The binder covered an exposed strand of a sensor histidine kinase from Streptococcus suis, along with the adjoining face of its sheet and part of a nearby helix. The binder's first strand paired with the target strand, backbone to backbone, while its second helix lay across a mix of nonpolar and acidic side chains.

Target sequence: PAVKSLLSSKMLEAQKKGIAISVEVDAEIEPPDLELIEFITILSILLDNAIDAAEQCTNGNIVFAYFQEDDRKIVVVENTTVEDKVSTSHIFEYGHSTKGDNRGIGLANVKAILDSYPKFSISTNSNNHRFVQELVFIDEG

Starting binder sequence: LPPLMSFIVLVVYGGIMKPFEMVVPRLDSKEEMIEEFKKYVKKFEELVKEFPGIDPDHVKTIVGHMEKRFYKKLKKLN

This is the structural model for those sequences.
Amino acid sequence: PAVKSLLSSKMLEAQKKGIAISVEVDAEIEPPDLELIEFITILSILLDNAIDAAEQCTNGNIVFAYFQEDDRKIVVVENTTVEDKVSTSHIFEYGHSTKGDNRGIGLANVKAILDSYPKFSISTNSNNHRFVQELVFIDEG
Amino acid sequence: LPPLMSFIVLVVYGGIMKPFEMVVPRLDSKEEMIEEFKKYVKKFEELVKEFPGIDPDHVKTIVGHMEKRFYKKLKKLN
């Protein structure tokens, strides 16, 4: 419910900005084992960053995928970038922003939330005008 | 018996939203499941043609994710 509302809102925002967006979701996946507000916050920050970057591109696009592999729930947010490769060394530092607004604290917040959970992680890769962030949430079983 | 792979894709572009559902059942052979998966990919590729001007690289990205997930699930059956 809350996740579907967030995705619908972001999909509409992307559409208004001329960004193609696809959302891939496993049919019966449950939220990861973290506070719903934290999960919504993480997704909102990643999707806003993806929209901001894709908006600058001619024919920008975003892929959001949320699926399960065994005991892992995986979120992928992938977007186009104007740059061939975005530096990933400093994107989680407090105050870092490519837009120059208050959004520079967003990825630091994502990292802070994930660091409080020993089995949750985020990885980031960029090449070929794409920026890919992958969240891994591991069930405690 | 649950399906090998079941998921939904929503594609939004140019004021158009198209849902796509994939359900690949568990079949007796990997070859049968691969053929079923490929039928769904072909159906998806036909659906995205309804989005004039959609970037082919976007379609490749979506299909790439589908393929990666499918073949991982298939590999685990052995």

Structures and effects alike were computed, and none was confirmed by experiment. Each mutant of the 78-residue minibinder was made from, and compared with, the incumbent, meaning the best design up to that point.

The replacement S6->M was in the binder's first strand, where the serine's backbone hydrogen-bonded to that of target A27. Its predicted effect on binding was unfavorable. The mutant could not be placed on the target with confidence, so no contacts were available to explain the loss.

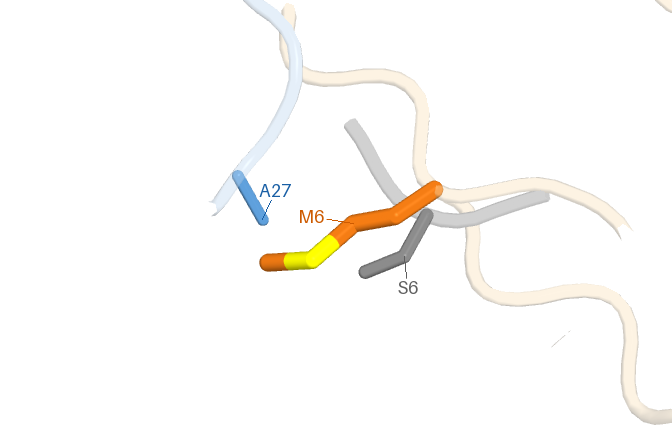
Binder S6->M near target A27, laid onto the incumbent's pose, with the old side chain in gray, the new one in orange and target residues in blue. Dashes in these pictures mark polar contacts in a single prediction; the description keeps to bonds found in a majority of the models.

I8->P replaced a binder isoleucine whose backbone paired with target V25. With this replacement, modelled binding got worse, and no reliable pose emerged. Proline lacks an amide hydrogen and restricts the backbone, so it probably disrupted the pairing between the strands.

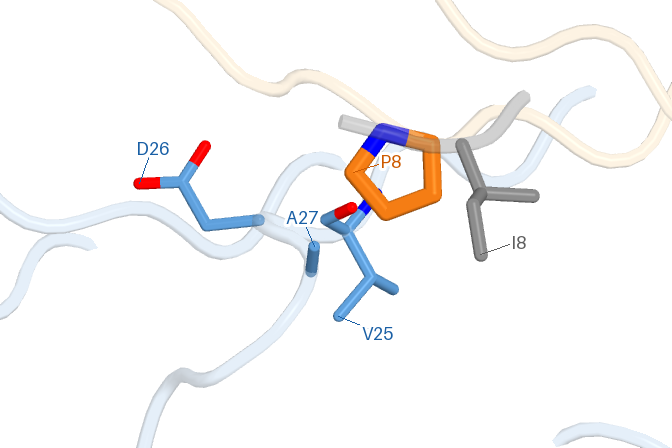
Binder I8->P laid onto the incumbent's pose, with target V25, D26 and A27.

S6->R put arginine in place of the binder serine paired with target A27. When it was tried, predicted binding held about steady, and serine stayed. Arginine kept the backbone bond, rested against A27 and formed a salt bridge with target E28. Elsewhere, binder H65 gained a hydrogen bond and packing with target E24, while binder H58 lost touch with target I21. The added contacts brought no clear net benefit.

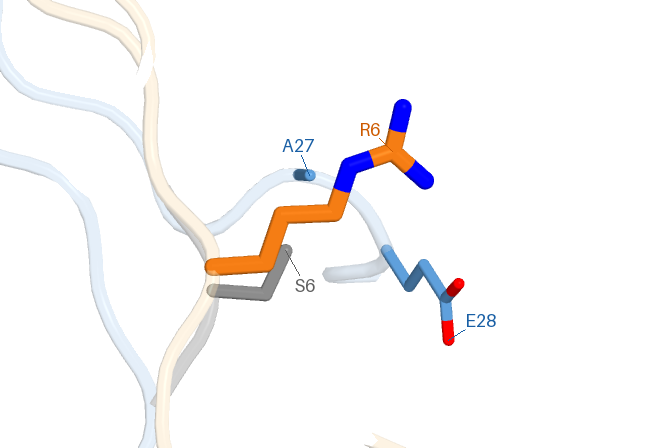
Binder S6->R with target A27 and E28.

In the binder's second helix, H65->Y replaced a histidine that lay against target V63 and hydrogen-bonded to target E78. The computed effect was unfavorable for binding, and the mutant's placement was uncertain. The longer tyrosine may have been unable to reproduce the bond to E78 in the space available.

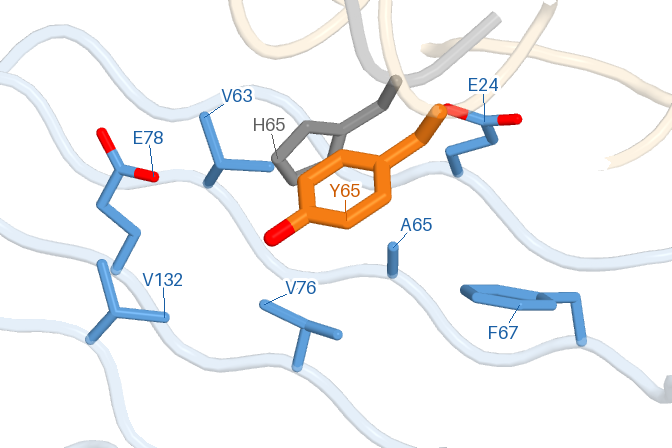
Binder H65->Y with nearby target residues, including E24, V63, F67 and E78.

K76->H, near the end of that helix, removed a lysine that formed a salt bridge with target D70. The prediction listed essentially no effect on binding, and lysine was retained. Histidine only grazed D70, which suggested that this peripheral salt bridge contributed little.

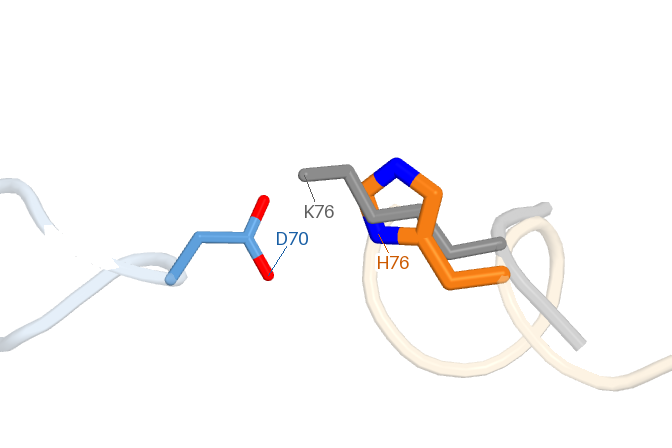
Binder K76->H with target D70.

I62->T changed a binder helix residue that sat against target S22. Here, predicted binding to the target got worse, with no dependable model of the complex. Threonine is smaller and more polar than isoleucine, and it may have supported the helix less well against the sheet.

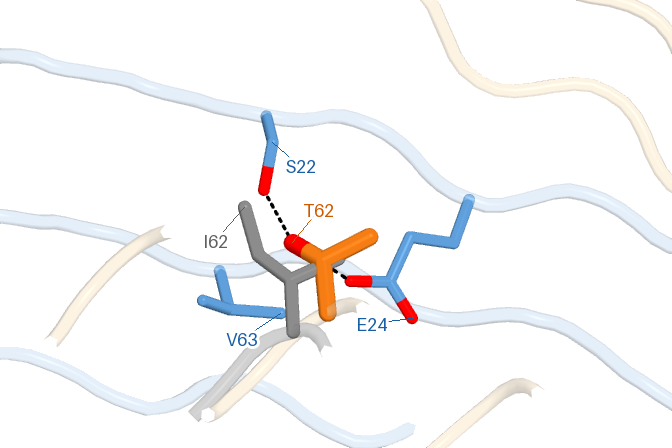
Binder I62->T with target S22, E24 and V63.

V9->I slightly enlarged a binder strand residue in contact with target E24. Binding held roughly level, according to the model, and valine stayed. Isoleucine touched the same glutamate, so its extra carbon apparently found nothing useful to do.

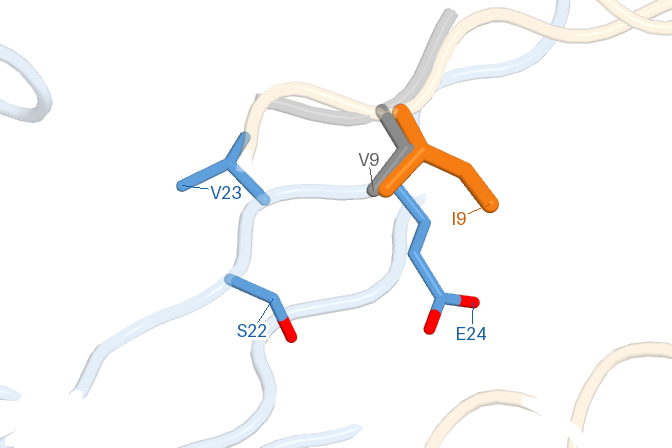
Binder V9->I with target S22, V23 and E24.

M66->W replaced a methionine in the binder's second helix that had no consistent contact with the target. The predicted effect was favorable for binding, and this mutant displaced the starting design as the incumbent. Tryptophan hydrogen-bonded to target E24, while binder H65 lost its packing against target V63. The indole NH can donate a hydrogen bond to a carboxylate, which methionine's side chain cannot, and this probably accounted for the gain.

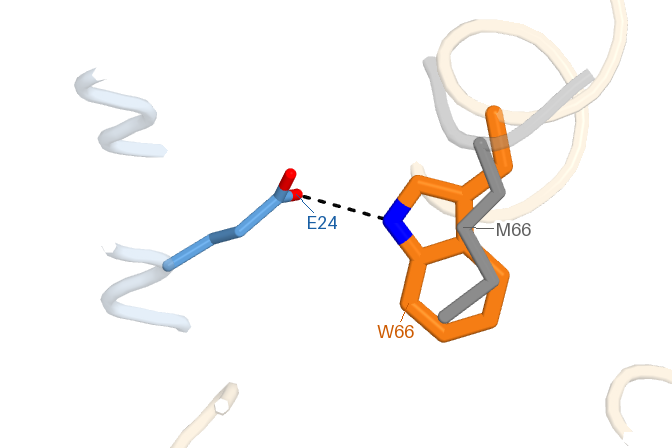
Binder M66->W with target E24.

L10->Y changed a binder strand residue that touched target M11 and paired through its backbone with target V23. The prediction listed a strongly favorable effect on binding, and Y10 joined W66 in the incumbent. Tyrosine kept the backbone bond but no longer packed against M11, so the contacts did not explain the large gain. An aromatic side chain may have steadied the binder's strand in its pairing conformation.

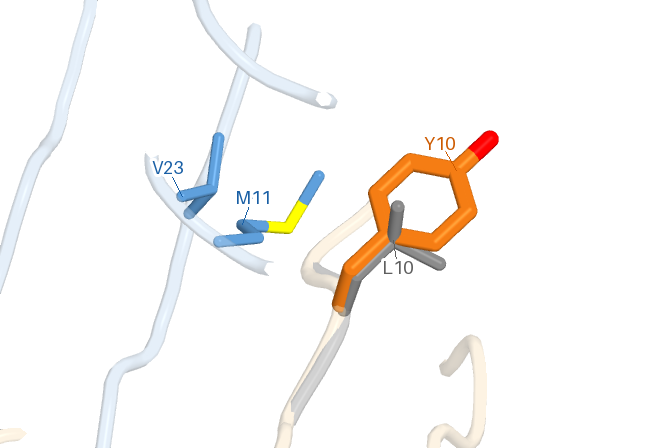
Binder L10->Y with target M11 and V23.

I16->S lay in the binder's second strand, where isoleucine made no lasting contact with the target. For this mutant, modelled binding got worse. Serine made no such contact either. The cause may have been internal to the binder, since serine offers less hydrophobic packing and favors strands less than isoleucine does.

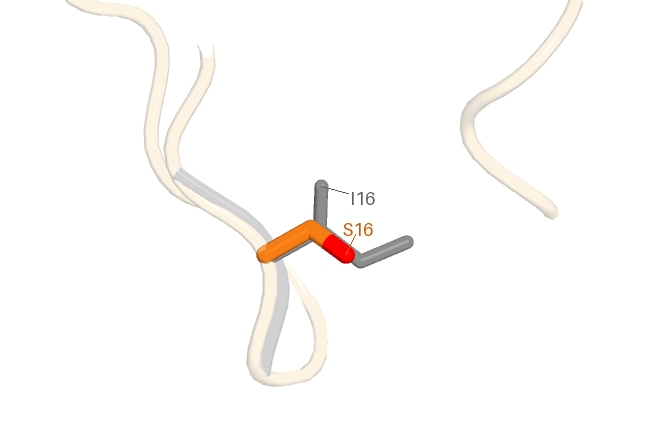
Binder I16->S, with no target residue close enough to be drawn.

R69->M removed a binder helix arginine that formed a salt bridge with target E24 and leaned on target F67. When it was tried, predicted binding dropped sharply, and the binder no longer had a well-defined pose. Methionine preserves a long, flexible side chain but carries no charge, which pointed to the positive charge as important on this acidic surface.

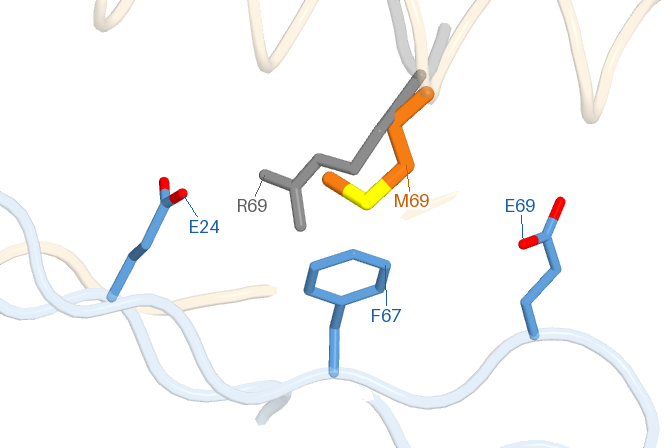
Binder R69->M with target E24, F67 and E69.

T61->Y enlarged a binder helix residue that only brushed target V63, E78 and R130. The computed effect was strongly unfavorable for binding. Tyrosine packed against those residues and hydrogen-bonded to E78, and binder R69 gained a salt bridge with target D26, but binder H65 lost its own bond to E78. The bulky ring may have displaced a better arrangement, despite the contacts it added.

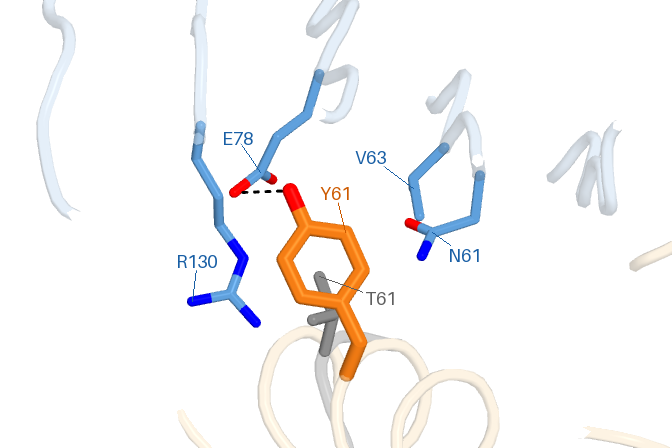
Binder T61->Y with target N61, V63, E78 and R130.

D55->Y replaced an aspartate in a binder loop that made marginal contact with target N59. Its effect on binding was predicted to be unfavorable. Tyrosine rested more fully against N59, which did not account for the decline. Aspartate often stabilizes loops and the starts of helices, and such a role may have been lost.

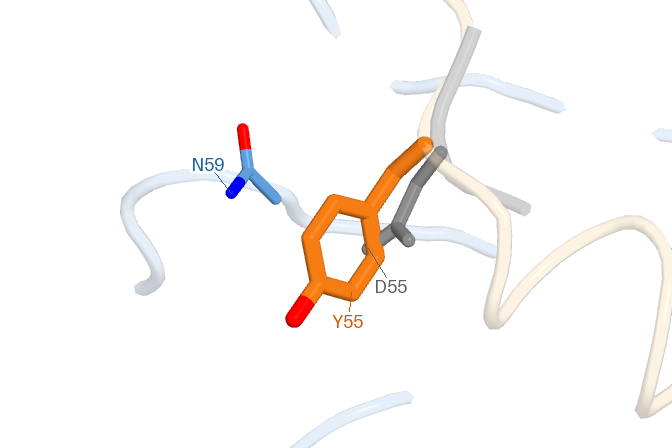
Binder D55->Y with target N59.

F7->V shrank a binder strand residue that lay against target E24. In this case, modelled binding got much worse. Valine still touched E24, but binder S6 lost its backbone bond to target A27, and binder H65 lost its bond to target E78. Binder T61 bonded to E78 instead, and binder I62 met target V63. These scattered changes suggested that the phenyl ring had helped hold both strand and helix in position.

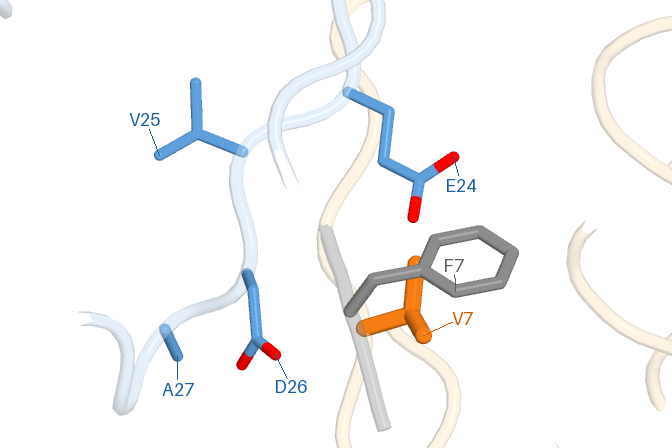
Binder F7->V with target E24, V25, D26 and A27.

Y10->W exchanged the binder tyrosine paired with target V23 for a larger aromatic residue. Binding held about steady, per the model, and tyrosine stayed. Tryptophan kept the same backbone bond. Since it roughly matched tyrosine, which had far outranked leucine, the position seemed to favor an aromatic ring without needing the hydroxyl.

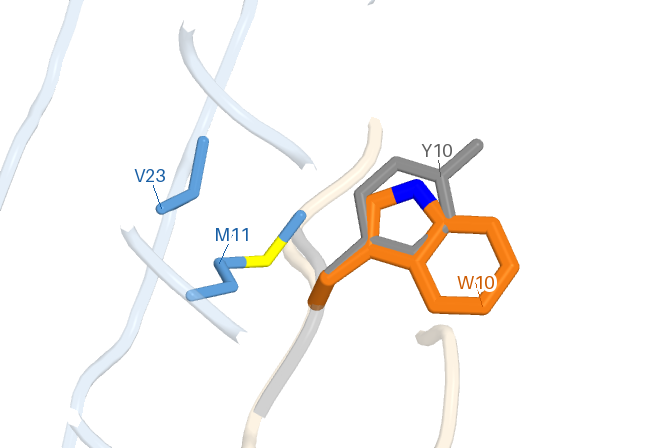
Binder Y10->W with target M11 and V23.

S6->Y placed a ring on the binder position whose backbone bonded to target A27. The predicted effect was about neutral for binding, and serine was kept. Tyrosine preserved the bond and added packing against A27. With both arginine and tyrosine tolerated here, size alone could not explain the result for methionine.

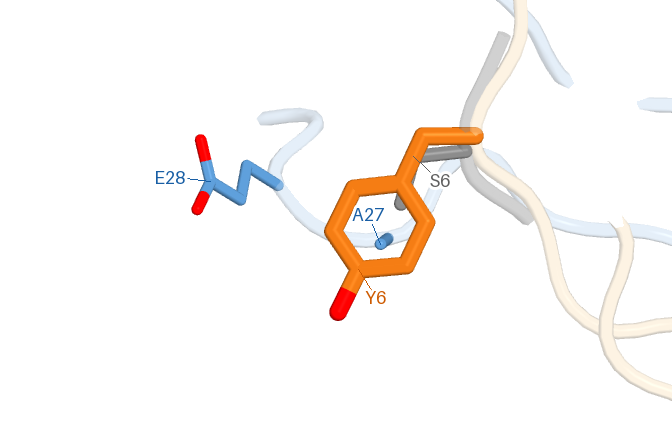
Binder S6->Y with target A27 and E28.

F51->I changed a binder loop residue with no persistent target contact. The prediction listed its effect on binding as favorable, and the mutant became the incumbent. Isoleucine did not engage the target either, but binder H58 traded a hydrogen bond with target N61 for one with the backbone of target I62. Repacking within the binder may have adjusted how the helix sat.

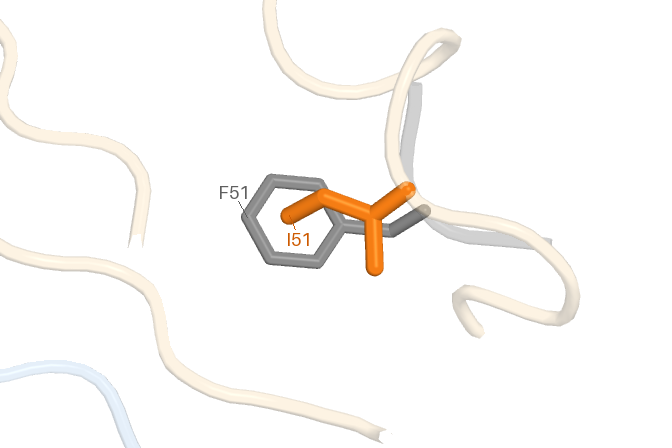
Binder F51->I, with no target residue near enough to be shown.

The best design overall carried L10->Y, F51->I and M66->W. Its predicted binding was far better than that of the start, and its interface was modelled with confidence.

Final binder sequence: LPPLMSFIVYVVYGGIMKPFEMVVPRLDSKEEMIEEFKKYVKKFEELVKEIPGIDPDHVKTIVGHWEKRFYKKLKKLN

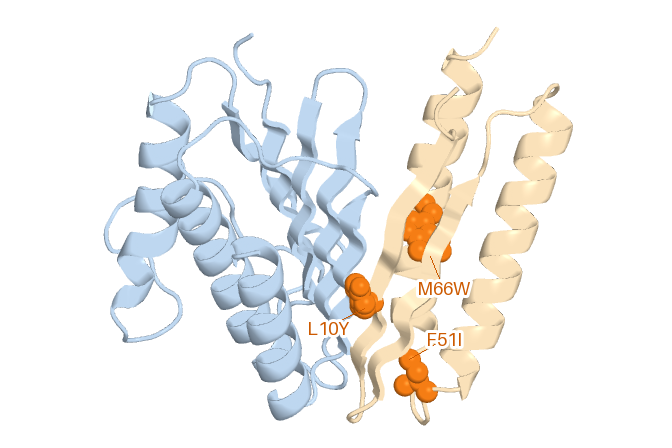
The whole final complex, with the target in pale blue, the binder in pale orange and the side chains that differ from the start as orange spheres.

Taken together, the predictions favored a binder strand whose positions 6, 8, 10 and 12 paired with the backbone of target A27, V25, V23 and I21. Along that strand, they preferred aromatic side chains at 7 and 10, and disfavored proline at 8 and methionine at 6. On the binder's helix, they favored hydrogen-bond donors and positive charge facing the target's glutamates: H65 toward target E78, and W66 and R69 toward target E24. They also preferred a nonpolar isoleucine at binder position 62 and a compact residue at 61, whereas the charge at 76 mattered little.

Away from the main contacts, the models favored isoleucine at binder positions 16 and 51 and aspartate at 55. The replacements most worth avoiding, by their predicted cost, were those that removed the binder's charge at 69, took away its ring at 7 or put a bulky tyrosine at 61.